The target was a PTS EIIB type-2 domain-containing protein.

Target sequence: MAGEKRILVACGTGVCTSTMAINKLKDALDKRGKLKLVKINQCKIAELASMAGENDLVVATTQVSAKINIPVVLGTAFLTGVGVDQVVEEIIGLLKI

Starting binder sequence: SEEEKIEKLAKYFDGAIDNLEKENKKFSPEEKKEIYTEIADSVAEQFTPKGKAKEVSEGYPALKAAAENGTFEEFKKAMKELLKKVKER

The predicted pose of the binder on its target:
């Protein structure tokens, strides 16, 4: 049975930026019929290395310097509002959903 | 090419400033500070490995200060100046 894919959203400065990124990601996935295929988790950048291992992909709104063994996607588009479709298609491709 | 990647990234952030200018009223002062600070850090982090470490070091302090303690107009000005620097050869 295919389990859901887990996306970890990490922001550097605060709750507002991660909430924005998560809401935009959810809306974009839902529009493509993909939202039910994922679970979305949130963390601070400081927690990322310890939490990444239970996830399939990281969306980070800042650069990640820690060693991460799963794909990391820059989620800058979720803050700027520019290029969201392109980033979401990249995420879908990497997760193979 | 590396110069094409730099030009594309600079154009991306130019567009980001235009979009933020339209949506500026949606956010509280605290939200603006968080958003602008993270965008400033993203600009610095994306241009530095593209051979623009010097330009980033010259422009980032003003951009970060405007994000933390300045107006949107100061942030926009600092961003435009940094983007101009990274596009120069």
């Amino acid at each position: 049975m295919a389990g859901e894919k887990r996306i970890l959203v990490a922001c550097g400065t605060g709750v507002c930026t991660s909430t924005m990124a998560i809401n935009k990601l959810k809306d974009a996935l839902d529009k493509r019929g993909k939202l039910k295929l994922v679970k979305i988790n949130q963390c601070k950048i400081a927690e990322l290395a310890s939490m990444a291992g239970e996830n399939d992909l990281v969306v980070a709104t800042t650069q990640v310097s820690a060693k991460i063994n799963i794909p990391v996607v820059l989620g800058t588009a979720f803050l700027t509002g520019v290029g969201v479709d392109q980033v979401v298609e990249e995420i879908i491709g990497l997760l193979k959903i | 090419s590396e110069e094409e990647k730099i030009e594309k990234l600079a154009k991306y952030f130019d567009g980001a400033i235009d979009n933020l200018e339209k949506e500026n009223k949606k956010f509280s002062p605290e939200e603006k500070k968080e958003i602008y600070t993270e965008i400033a850090d993203s600009v610095a982090e994306q241009f530095t490995p593209k051979g623009k470490a010097k330009e980033v070091s010259e422009g980032y302090p003003a951009l970060k200060a405007a994000a933390e303690n300045g107006t949107f107009e100061e942030f926009k000005k600092a961003m435009k100046e940094l983007l101009k620097k990274v596009k120069e050869r």

All structures and effects on binding reported here were computational predictions rather than measurements.

## Step 1: E34Y

Taken alone, the E34Y variant was predicted to bind far less tightly than the starting design, which remained the baseline. Glu34, in binder helix 2, had rested against target Gly14 and hydrogen-bonded to the backbone of Cys16, near the start of a target helix. The variant could not be placed reliably. Exposed backbone amides at helix starts suit a carboxylate, which a bulky, neutral tyrosine probably could not replace.

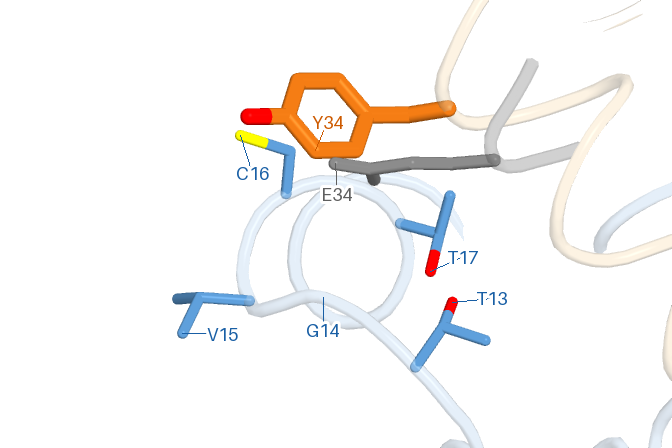
E34Y beside target residues Thr13 to Thr17, with the old side chain in gray, the new one in orange and the target residues in blue. Each close-up shows one of several predicted models, with close polar atoms joined by dashes; the discussion ignores those that don't recur across predictions.

## Step 2: I39L and Q46N

For I39L with Q46N, predicted binding went down sharply, and neither was kept. In binder helix 2, Ile39 had contacted target Leu79 and Thr80, while Gln46 had met target Leu74 and hydrogen-bonded to Thr76. No dependable complex emerged. Altered branching or the shorter amide could have spoiled the fit, but their effects were not separated.

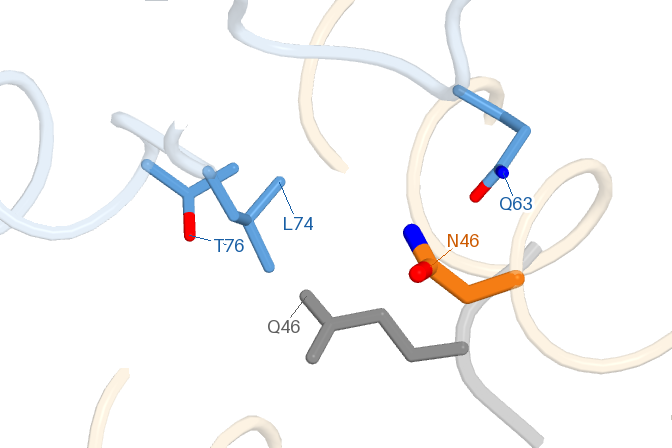
Q46N with target Gln63, Leu74 and Thr76.

## Step 3: E34R

Bearing the E34R substitution, the binder was expected to bind far less strongly, so Glu34 stayed. Its contacts with target Gly14 and Cys16 gave way to an uncertain binding arrangement. Like tyrosine, arginine is large and lacks the negative charge that this helix start apparently favored.

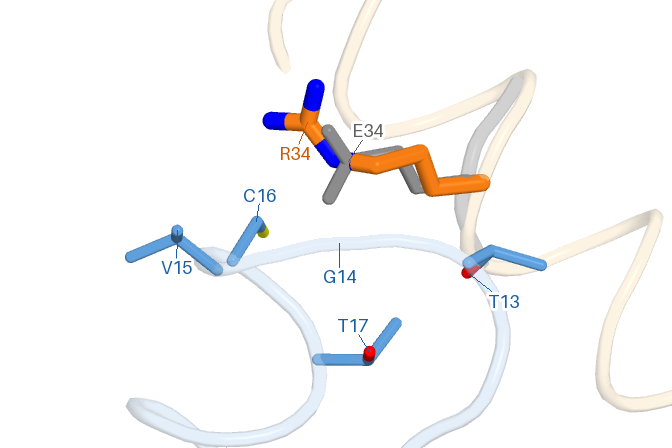
E34R, superimposed on the baseline pose, beside target residues Thr13 to Thr17.

## Step 4: E45S

With E45S introduced, the computed affinity rose, and the variant became the baseline. Ser45, in binder helix 2, preserved the glutamate's packing and backbone hydrogen bond with target Gln63 but gave up the bond to Thr62. Elsewhere, binder Ser42 gained a bond to the backbone of target Thr61, while target Thr17 gained contact with binder Ile35 and lost its bond to binder Glu38. The smaller side chain may have let the helix settle more comfortably.

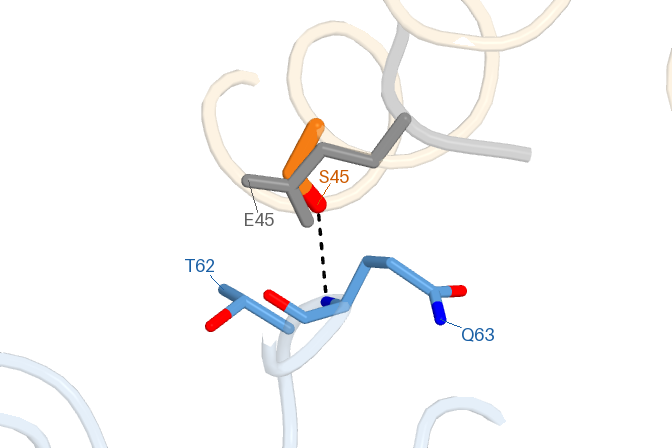
E45S with target Thr62 and Gln63.

## Step 5: E23L and K33R

E23L and K33R in the binder greatly weakened modelled binding and were discarded. Neither Glu23 in helix 1 nor Lys33 in helix 2 had touched the target consistently, yet the variant had no well-defined placement. The contacts did not explain this result.

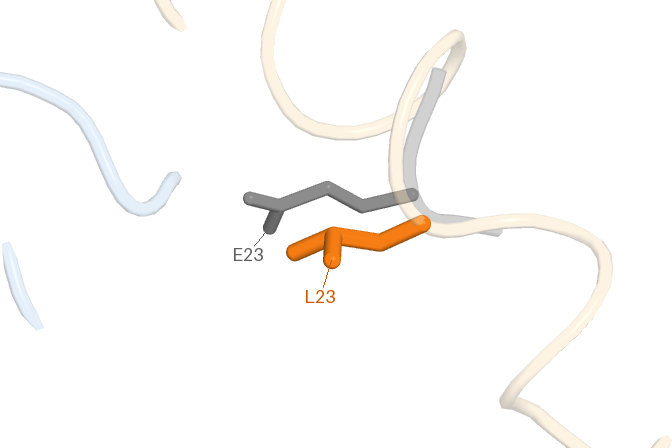
E23L, superimposed on the baseline pose, with no target residue near enough to draw.

## Step 6: E74M

On its own, the E74M variant was predicted to bind much less tightly than the baseline and was dropped. Glu74, in binder helix 4, had made no persistent contact with the target, so the contacts gave no reason why the modelled complex became unreliable.

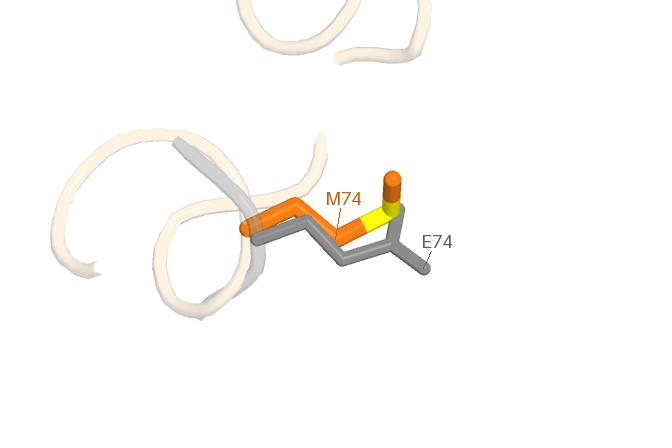
E74M, overlaid on the baseline pose, with no target residue within drawing range.

## Step 7: F13W and T37A

For F13W with T37A, predicted binding went up, and both were carried forward. In binder helix 1, Phe13 had contacted target Thr76, whereas the larger Trp13 also reached Thr80. Position 37, in helix 2, had no lasting target contact before or after. Binder Glu23 gained a salt bridge with target Lys24 and contact with Gly81, and binder Phe27 reached target Cys16, although binder Ser42 lost its hydrogen bond to target Thr76. Broader aromatic coverage was a plausible cause, but neither substitution was tested alone.

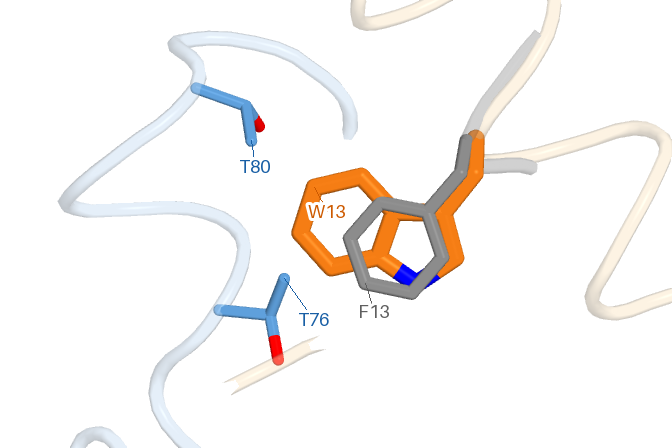
F13W with target Thr76 and Thr80.

## Step 8: E34R and E38R

Bearing E34R and E38R, the binder was expected to bind far less strongly, and the baseline stood. Binder Glu34 had hydrogen-bonded to the backbone of target Val15, Cys16 and Thr17. One helical turn along, Glu38 had bonded to target Thr61 and the Gly12 backbone. Reversing both charges left no credible complex, consistent with a site suited to anions. E34R had already been damaging alone, however, so the share of E38R was unknown.

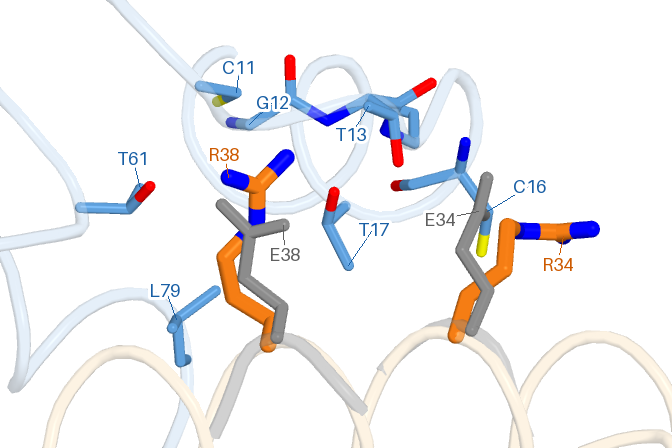
E34R and E38R, overlaid on the baseline pose, with target residues including Gly12, Cys16, Thr17 and Thr61.

## Step 9: L20K

With L20K introduced, the computed affinity fell steeply, and leucine was retained. Leu20, in binder helix 1, had only grazed target Leu79 and Thr80. In the variant the binder shifted, leaving Lys20 in faint contact with target Thr19. Some new contacts formed, but binder Tyr12 lost its hydrogen bonds to target Thr80 and Val82. A charge was probably poorly tolerated beside this largely nonpolar patch.

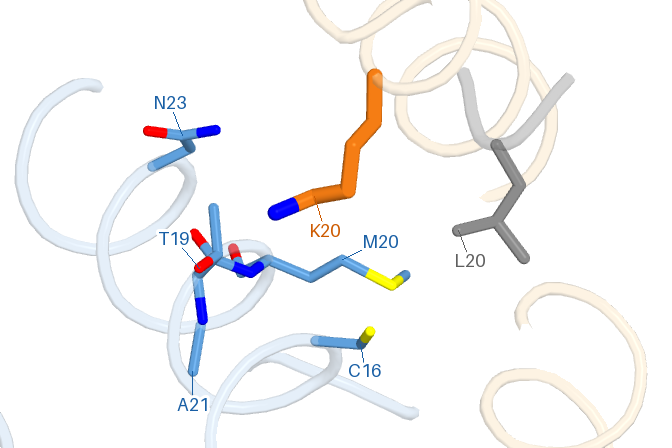
L20K, with the old binder superimposed on the new pose, near target residues including Cys16, Thr19 and Met20.

## Step 10: E38S

E38S in the binder weakened modelled binding and was not adopted. Ser38 lost the glutamate's hydrogen bonds to target Gly12 and Thr61 and merely brushed the surrounding surface. The salt bridge from binder Glu23 to target Lys24 also disappeared. Serine seemed to lack the reach, the charge, or both, for this polar site.

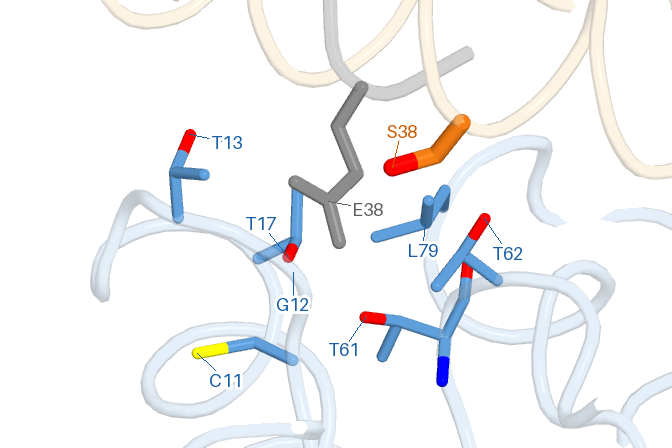
E38S with target residues including Gly12, Thr17, Thr61 and Leu79.

## Step 11: I35Y

Taken alone, the I35Y variant was predicted to bind more tightly than the baseline, which it replaced. Ile35, in binder helix 2, had lain against target Cys16, Thr17 and Met20. Tyr35 covered Thr17, Met20 and Leu79 and added a hydrogen bond to the Leu79 backbone. Binder Glu23 also gained contact with target Thr80, while binder Glu34 lost its bond to target Thr17. The benefit plausibly came from a ring that spanned nonpolar surface and delivered a hydroxyl to the backbone beyond.

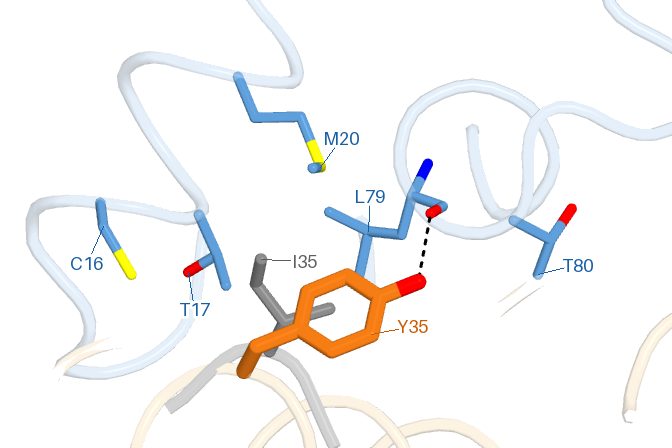
I35Y with target Cys16, Thr17, Met20, Leu79 and Thr80.

## Step 12: E38D and P49A

For E38D with P49A, predicted binding stayed about level, and the baseline was kept. Binder Asp38 exchanged the bonds to target Gly12 and Thr61 for bonds to Thr13, Thr17 and the Gly14 backbone. Ala49, in a binder loop, settled against target Gln63, which proline had scarcely reached. The shorter acid appeared to find alternative partners, although compensation between the substitutions could not be excluded.

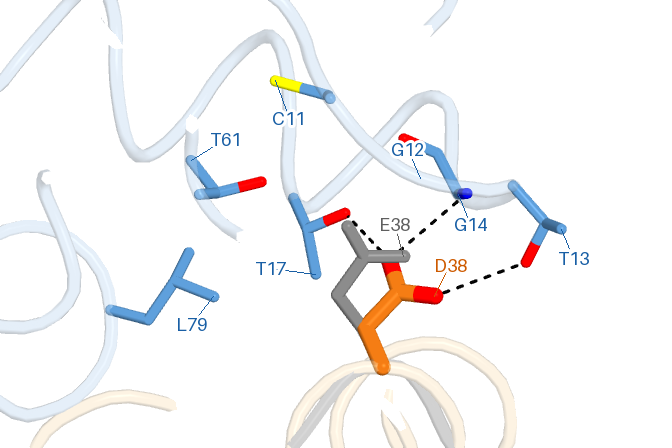
E38D with target residues including Gly12, Thr13, Gly14, Thr17 and Thr61.

## Step 13: G15K

Bearing the G15K substitution, the binder was expected to bind with essentially unchanged strength, so glycine remained. Gly15, in binder helix 1, had no regular target partner, whereas Lys15 leaned on target Val82. Contact through so flexible a side chain may have been worth little.

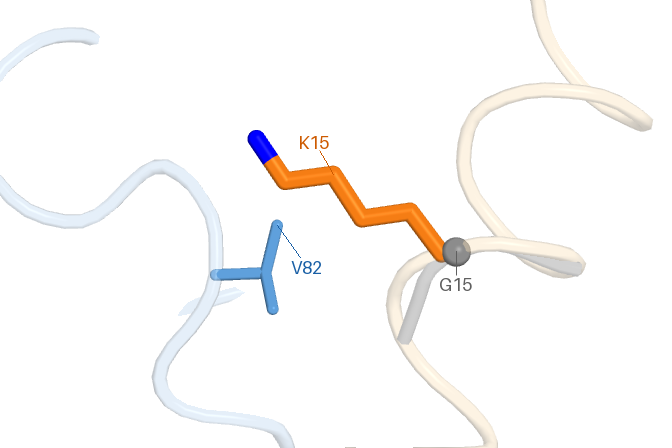
G15K with target Val82.

## Step 14: Y12F and E34D

With Y12F and E34D introduced, the computed affinity fell sharply, and both were rejected. Phe12, in binder helix 1, still touched target Thr80 and Val82 but lacked the hydroxyl to hydrogen-bond to them. Binder Asp34 lost the backbone bonds to target Val15 and Cys16 and only skimmed the latter. Each seemingly conservative substitution thus removed polar contacts, and either could have driven the decline.

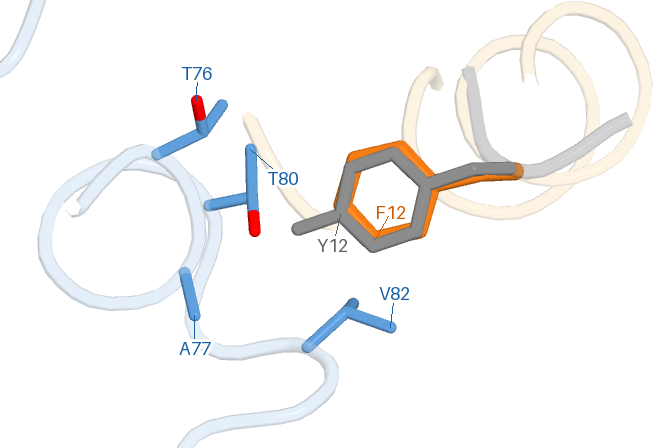
Y12F with target Thr76, Ala77, Thr80 and Val82.

## Step 15: K80R

K80R in the binder left modelled binding much as it was and was not carried forward. Neither side chain engaged the target steadily from helix 4, and the conserved positive charge probably made the exchange unimportant.

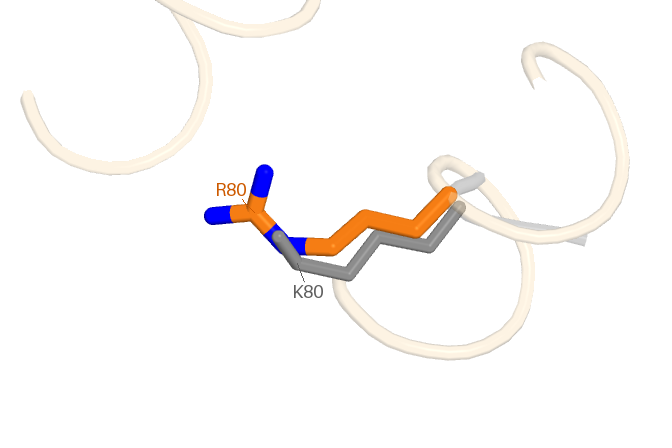
K80R, with no target residue close enough to show.

## Step 16: Y35F and E38Y

Taken together, Y35F and E38Y gave a variant predicted to bind less tightly, and the baseline held. Binder Phe35 kept only the contact with target Met20, losing Thr17 and Leu79 along with the backbone bond. Binder Tyr38 reproduced the hydrogen bonds to target Gly12 and Thr61, though without a charge. The missing hydroxyl at position 35, the missing carboxylate at position 38, or both could have been responsible.

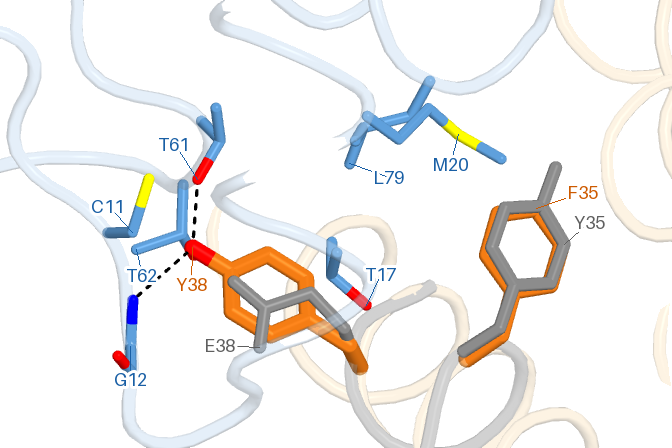
Y35F and E38Y with target residues including Gly12, Thr17, Met20, Thr61 and Leu79.

## Step 17: Y35L and S45N

For Y35L with S45N, predicted binding went down steeply, and the pair was set aside. Binder Leu35 still met target Thr17, Met20 and Leu79 but could not form the backbone bond. Binder Asn45 traded its interactions with target Gln63 for a hydrogen bond to Thr62. Binder Leu20 and Glu23 also lost contact with target Thr80, as did binder Phe27 with target Cys16. This suggested a wider loosening that could not be assigned to either substitution.

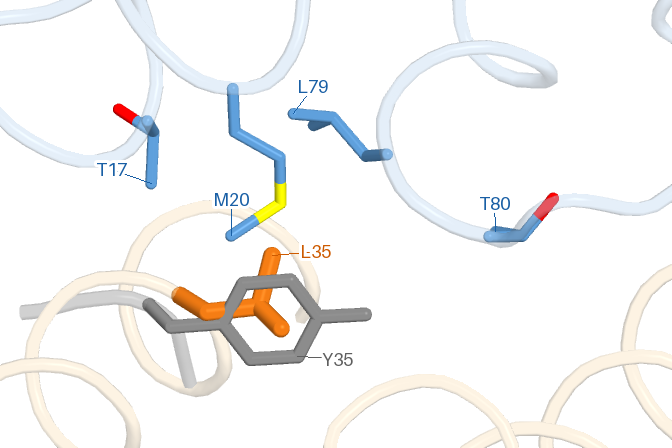
Y35L with target Thr17, Met20, Leu79 and Thr80.

## The resulting design and the target's preferences

The best design was the baseline established in step 11. It carried F13W, I35Y, T37A and E45S and was predicted to bind far better than the starting design, through a confidently modelled interface.

Final binder sequence: SEEEKIEKLAKYWDGAIDNLEKENKKFSPEEKKEYYAEIADSVASQFTPKGKAKEVSEGYPALKAAAENGTFEEFKKAMKELLKKVKER

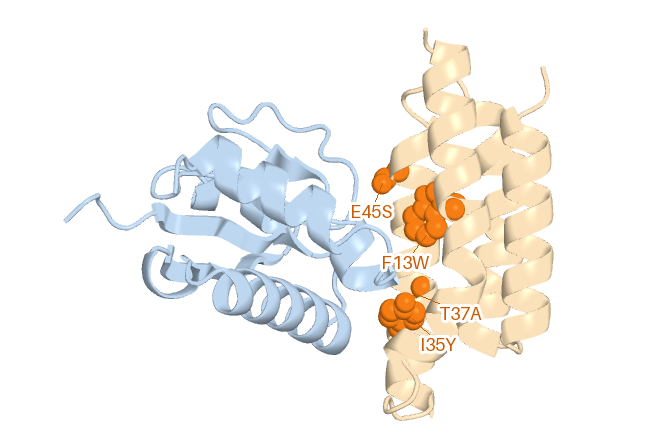
The whole final complex, with the target in pale blue, the binder in pale orange and the side chains that differ from the start as orange spheres.

The predictions favored acidic binder residues facing the target loop and helix start from Gly12 to Thr17. Glutamate was preferred at position 34, where every variant with a replacement fared far worse. Position 38 did best with glutamate or, alongside P49A, aspartate.

They also favored aromatic side chains around target Met20 and the stretch from Thr76 to Val82. Binder Tyr12 and Tyr35 combined packing with hydrogen bonds to the target backbone, and Trp13, introduced with T37A, covered target Thr76 and Thr80. Binder Ala16, Leu20, Phe27 and Ile39 supplied nonpolar support, while Asn19 bonded to the backbone of target Thr80 and Glu23 paired with target Lys24. Farther along binder helix 2, the small Ser45 suited target Gln63, and Gln46 reached target Leu74 and Thr76.

Single substitutions argued against tyrosine or arginine at binder position 34, serine at 38 and lysine at 20. Paired substitutions argued, less directly, against removing the hydroxyl of Tyr12 or Tyr35 and against altering Ile39 and Gln46 together. Positions without target contacts were not automatically safe, since E74M and the E23L and K33R pair each greatly reduced predicted binding.